# Designing a minibinder for a DUF86 domain-containing protein

A phenylalanine projects from a helix of the target, a DUF86 domain-containing protein from Coriobacteriia. With a nearby leucine and tyrosine, it forms a hydrophobic patch bordered by charged and polar side chains.

Target sequence: MNEKEADAIAQIAMYCEKIKRAQEKFFPTKDLFNEEALYRDGCAFYVQQIGEHVNDLSEGFIAAHAEIPWHQIRGFRNVIAHAYGNVDAEILWETITEDIPRLAEFCIHLQDERL

The starting binder has 64 residues and faces this patch with two helices and a C-terminal loop.

Starting sequence: SEKREENRAASSRFRDLFSRAQQVKEELRKAEEEGDDPEEEERLRKEFEELQDQMDEVFDEVPQ

The predicted pose of the binder on its target:
């Protein structure tokens, strides 16, 4: 893994951790997620950044780790566009509760393998 | 309650920062596409990082 890819993975892991802390801070229920704008908008920002950093991963890296849906994750930068836009709270909630924990586990696992 | 009022104030600040960060990121994307002004690219990257740090501070200030 080259330096650019290592930095991208570190950034993705950092944003996954920020989402996890947001979940812990706001007691993660779907109703509270829909009610609390800071919770929703914060998660939207972090997920968007995760999608942006996937662009720094090479095609070789992506092919070697096909268990992660990188194509879908990259799309997060485009689907979750603005705090003021029509962010689909249902899709965002599914993303942070299902996709992000898997991505976080992958990043931790990858970091352990590098040691 | 005081917690709810603090969350609304934090949400408003976060939303403003998010909007500015989105604008800066879009400007950066355009500057990177042009590729003829690396100093402007660096300025925009720095500005985005500063906005991101401020957004993190908003989260840290909100009580659990």
């Amino acid at each position: 893994m080259n330096e650019k890819e290592a930095d991208a993975i570190a950034q993705i892991a950092m944003y996954c951790e920020k989402i996890k802390r947001a979940q812990e801070k706001f007691f993660p229920t779907k109703d509270l997620f829909n009610e609390e704008a800071l919770y929703r908008d914060g998660c939207a920002f972090y997920v968007q950044q995760i999608g942006e950093h996937v662009n720094d991963l090479s095609e070789g890296f992506i092919a070697a780790h096909a268990e992660i849906p990188w194509h879908q994750i990259r799309g997060f930068r485009n689907v979750i566009a603005h705090a003021y836009g029509n962010v689909d709270a249902e899709i965002l909630w599914e993303t942070i509760t299902e996709d992000i924990p898997r991505l976080a586990e992958f990043c931790i696992h990858l970091q352990d393998e590098r040691l | 309650s005081e917690k709810r009022e603090e969350n609304r104030a934090a949400s408003s600040r976060f939303r403003d920062l998010f909007s500015r960060a989105q604008q800066v990121k879009e400007e950066l994307r355009k500057a990177e596409e042009e590729g003829d002004d690396p100093e402007e690219e660096e300025r925009l990257r720095k500005e985005f990082e500063e906005l991101q740090d401020q957004m993190d501070e908003v989260f840290d200030e909100v009580p659990q």

All structures and outcomes described here are computed predictions, and none has been tested experimentally.

At the start, binder F14 and F59 lie against target L38, while binder F14, F18, F48, Q52 and M55 gather around target F45. Salt bridges join binder R15 to target D41 and binder D56 to target K18. Each design mutates the best binder so far and is compared with it.

## Design 1: F18R and F48L

F18R with F48L gives a poorer predicted binder. Both original rings, one from each helix, touch target F45, and the variant has no reliable placement on the target. Losing aromatic cover may be the cause, though the two mutations cannot be judged separately.

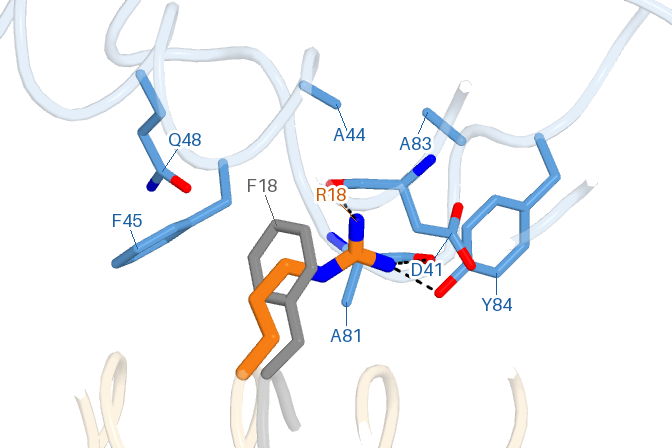
F18R is shown near target F45 and A83, with the old side chain gray, the new one orange and target residues blue. In every panel, a dashed line is a polar contact in that particular model; only those that persist from model to model count as bonds in the text.

## Design 2: R4K, F14M, Q22R and M55D

Combining R4K, F14M, Q22R and M55D makes a poorer predicted binder, whose position is uncertain. Originally, binder R4 pairs with target E35, binder Q22 hydrogen-bonds to target Q48, and binder F14 and M55 touch target F45. Burying aspartate beside that ring could be costly, but any of the four may contribute.

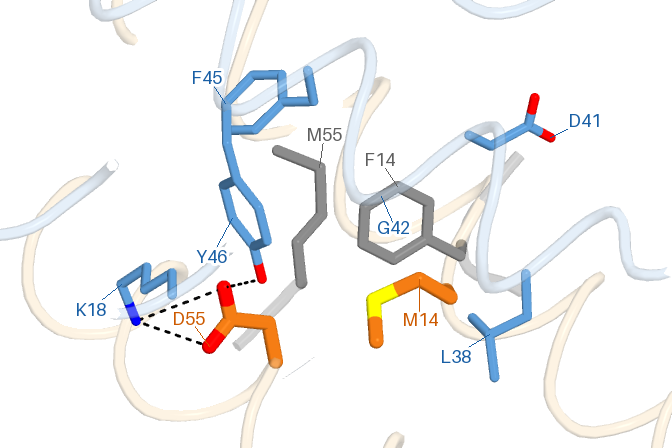
F14M and M55D appear with target L38, G42 and F45.

## Design 3: A21M and P63S

With A21M and P63S, the design is a poorer predicted binder. Binder A21, in helix 1, only grazes target F45, and loop residue P63 has no lasting contact. The variant cannot be placed reliably, and these sparse contacts do not explain why.

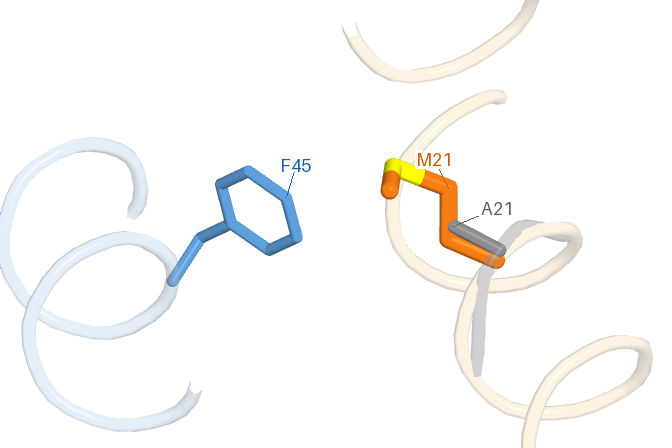
A21M is drawn beside target F45.

## Design 4: R15M and D56I

R15M and D56I produce a far poorer predicted binder, with no dependable bound arrangement. The original residues, one on each helix, form salt bridges to target D41 and K18. Hydrophobic replacements cannot pair with those charges, which plausibly accounts for the loss.

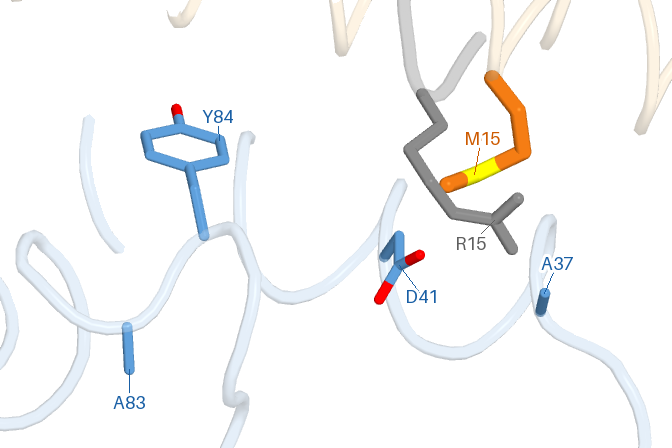
R15M is shown with target D41 and Y84.

## Design 5: A10V and R15N

The A10V and R15N variant is a poorer predicted binder. In helix 1, A10 only brushes target L38, whereas R15 reaches target D41 and Y84. The new contacts are uncertain, but asparagine is short and neutral and probably cannot do arginine's job.

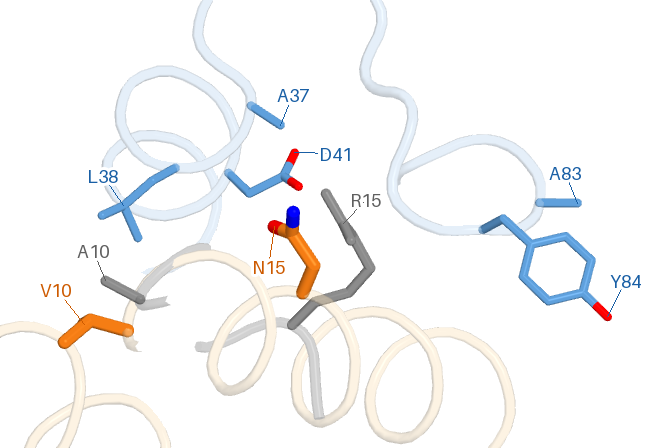
R15N and A10V appear near target L38, D41 and Y84.

## Design 6: S11M and F18D

S11M plus F18D yields a poorer predicted binder, so the starting sequence remains the best design so far. Binder S11 originally touches target L38, and binder F18 rests on target F45. No convincing complex emerges, perhaps because a charge at position 18, as in design 1, suits that aromatic surface badly.

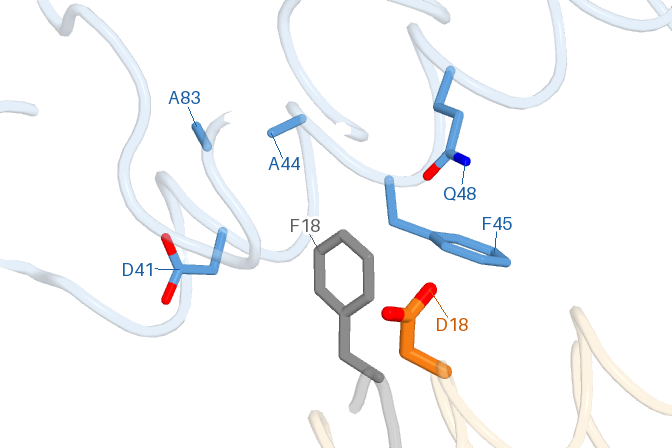
F18D is drawn with target D41, F45 and Q48.

## Design 7: S11L and V62Y

S11L and V62Y make a better predicted binder, and both are carried forward. In helix 1, leucine touches target A37 as well as L38. In the loop, tyrosine retains valine's contact with target L38 and its backbone hydrogen bond to target K25, while reaching target F26 and hydrogen-bonding to E36.

A ring with a polar tip seems suited to this mixed edge, although either mutation could supply the gain. Elsewhere, binder F14 loses touch with target F45.

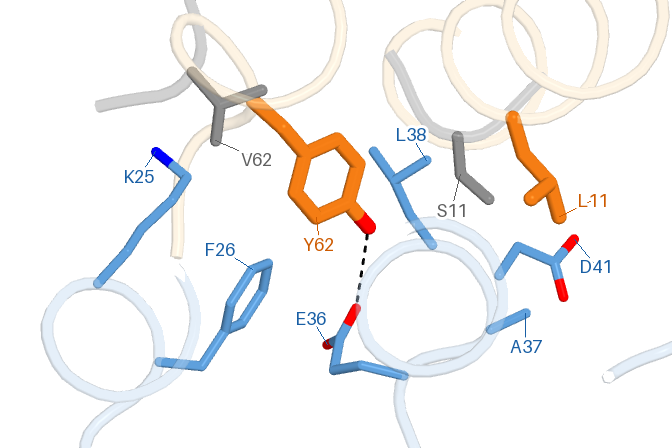
V62Y and S11L are shown among target F26, E36, A37 and L38.

## Design 8: D56G and Q64E

Introducing D56G and Q64E gives a far poorer predicted binder with no trustworthy placement. Binder D56 had paired with target K18 and hydrogen-bonded to target Y46. Glycine can do neither and may loosen helix 2. Q64E also adds a charge where glutamine lay against target F26.

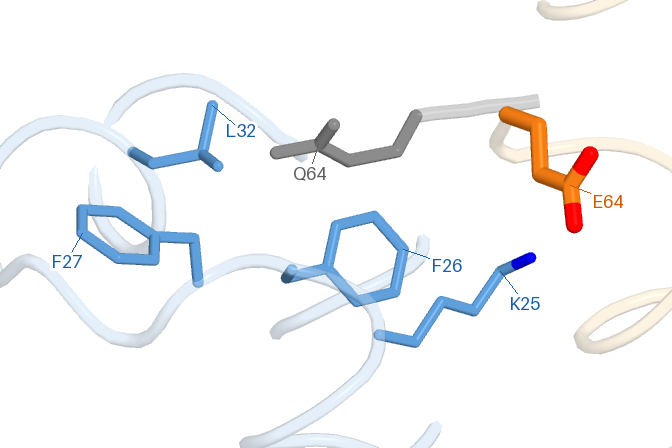
Q64E appears near target K25 and F26, with the variant superimposed on the earlier design's pose.

## Design 9: F18W and Q52V

The design carrying F18W and Q52V is a better predicted binder and becomes the best design so far. Binder F18 touched target F45 and Q48. Tryptophan keeps both, extends to target D41, A44, I80 and Y84, and hydrogen-bonds to Q48. In helix 2, valine stays against target F45 but gives up glutamine's hydrogen bond to target Y15.

Binder F14 also regains target F45, while binder F48 slips from it. The broad indole ring is a likely source of the improvement, but it is not tested alone.

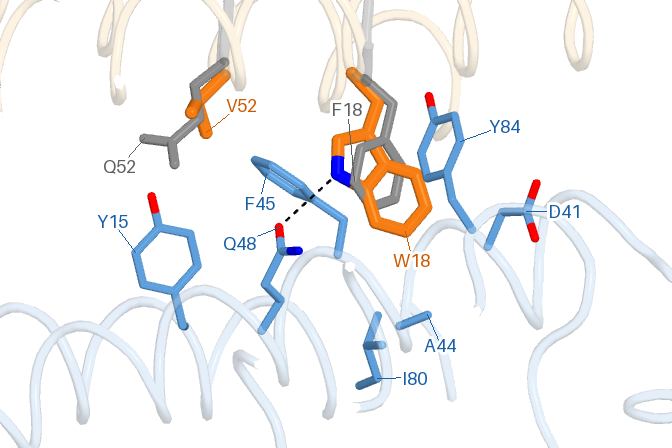
F18W and Q52V are drawn with target Y15, F45, Q48 and I80.

## Design 10: F48W and V58P

F48W together with V58P results in a far poorer predicted binder. Tryptophan sits more firmly on target F45 and Q49 than phenylalanine did, but proline nearly loses valine's contact with target L38. The salt bridge from binder R29 to target E52 also disappears. Proline lacks the backbone hydrogen-bond donor that a helix needs, so distortion of helix 2 is a reasonable suspicion.

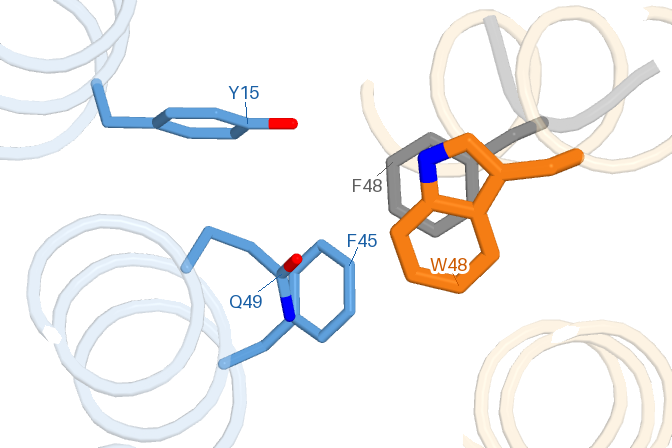
F48W is shown beside target Y15, F45 and Q49.

## Design 11: N7Q, L11I, Q22D and Q64V

N7Q, L11I, Q22D and Q64V give a better predicted binder, and all four are kept. In helix 1, Q7 skims target E36 where asparagine had no steady partner, and I11 holds target A37 and L38 but drops leucine's contact with D41. Binder D22 hydrogen-bonds to target Q48, which glutamine had come to touch only lightly.

At the terminus, V64 exchanges a hydrogen bond to the backbone of target K25 for packing against target K25 and F26. No single mutation can be credited.

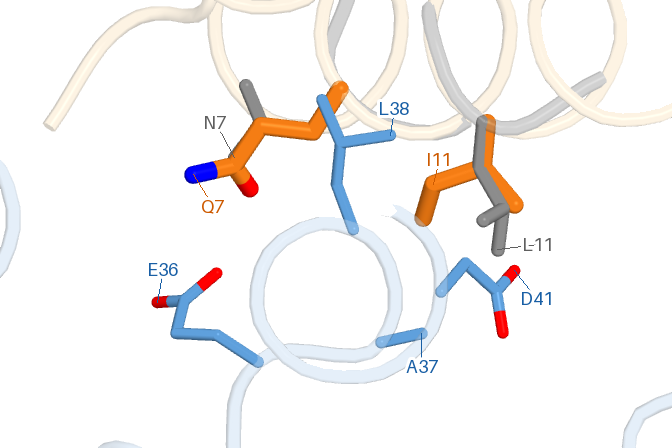
L11I and N7Q appear with target E36, A37 and L38.

## Design 12: F59I

F59I alone makes a better predicted binder and joins the best design so far. From helix 2, phenylalanine touched target A22, K25, F26, L38 and G42. Isoleucine settles on target L38 and Y46, and binder Y62 gains packing against target E36. The compact aliphatic side chain apparently fits better, even though it reaches less of the target.

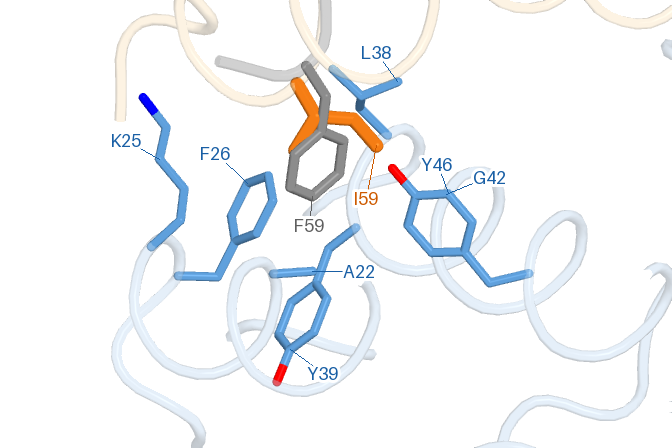
F59I is drawn among target F26, L38, G42 and Y46.

## Design 13: F48I and I59R

With F48I and I59R, the design is a far poorer predicted binder. Binder position 48 loses its faint contacts. Arginine hydrogen-bonds to target Y46 and the backbone of K18, but leaves target L38 and approaches the positive charge of target R21. Repulsion and lost hydrophobic packing probably outweigh the new bonds.

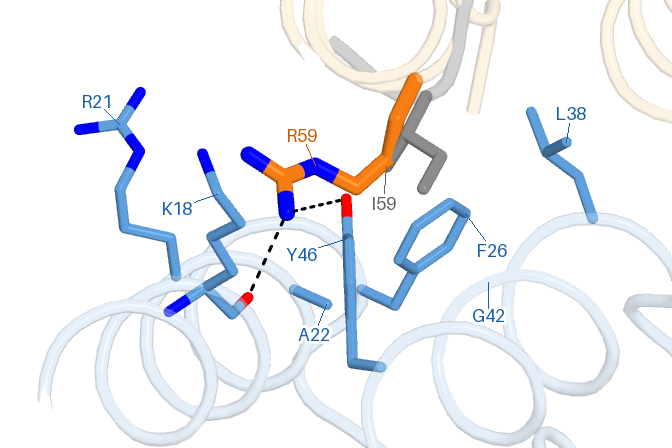
I59R is shown with target K18, R21, L38 and Y46.

## Design 14: F14Y and I59L

F14Y and I59L leave predicted binding about the same and are not adopted. Tyrosine touches target L38, D41, G42 and F45, just as phenylalanine does. Leucine retains target L38 and Y46 and adds G42. These conservative changes seem tolerated because they preserve the packing.

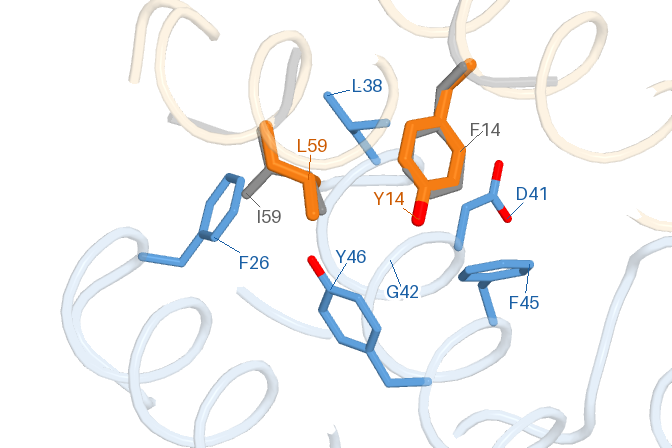
F14Y and I59L appear near target L38, G42, F45 and Y46.

## Design 15: I11W and I59H

Pairing I11W with I59H produces a far poorer predicted binder, and its bound position is unresolved. Both isoleucines had rested on target L38. Tryptophan may be too bulky at position 11, histidine too polar at position 59, or both.

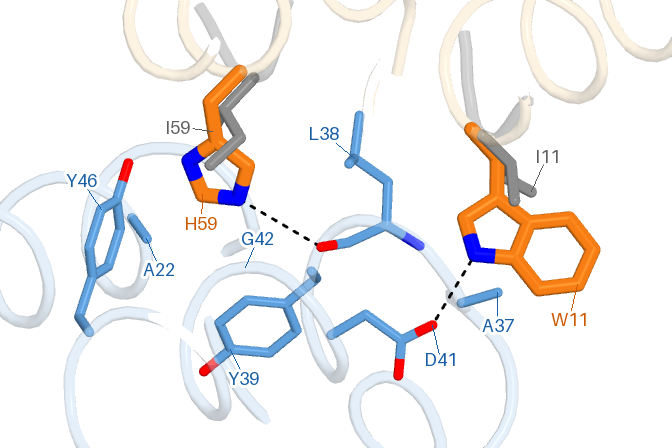
I59H and I11W are drawn with target A37, L38 and Y46.

## Design 16: R15K and S19A

R15K and S19A give a comparable predicted binder, and the best design so far stands. Lysine only grazes target D41, where arginine forms a salt bridge, while binder position 19 has no steady contact either way. Retaining a positive charge may be enough here, since the variants with neutral residues at position 15 fare worse.

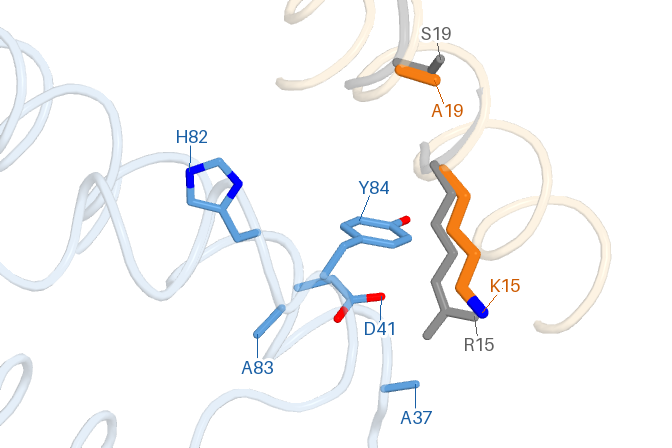
R15K and S19A are shown near target D41 and Y84.

## The resulting binder

Design 12 is the best overall and a far better predicted binder than the start, with a confidently modelled interface. It carries N7Q, S11I, F18W, Q22D, Q52V, F59I, V62Y and Q64V.

Final sequence: SEKREEQRAAISRFRDLWSRADQVKEELRKAEEEGDDPEEEERLRKEFEELVDQMDEVIDEYPV

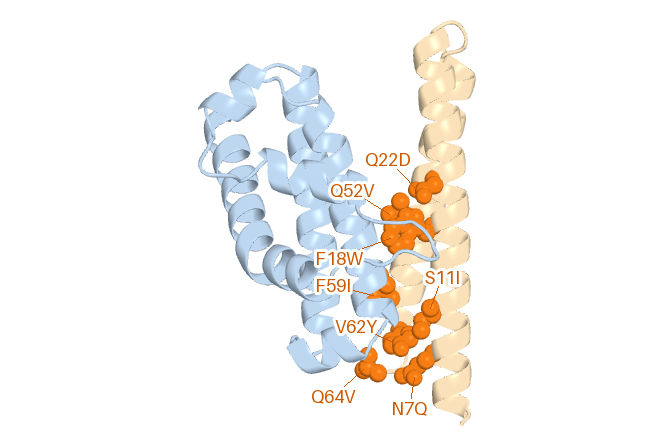
The whole final complex shows the target in pale blue, the binder in pale orange and the side chains that differ from the start as orange spheres.

## What this target wants from a binder

The predictions favor hydrophobic cover over target L38 and F45. On binder helix 1, that means a medium aliphatic residue at 11, an aromatic ring at 14 and tryptophan at 18, which also hydrogen-bonds to target Q48. Helix 2 supplies V52, M55 and a branched aliphatic residue at 59, the only position where a gain is isolated.

Around this core, they favor matched polar partners: a positive residue at binder 15 for target D41, aspartate at binder 56 for target K18 and Y46, and tyrosine at binder 62 for target F26 and E36. Binder D60 pairs with target R21, though it is never varied.

They disfavor charges at binder positions 18, 55 and 59, loss of the charges at 15 and 56, great bulk at 11, and proline or glycine within helix 2. Each of these cautions is inferred from mutations made in combination.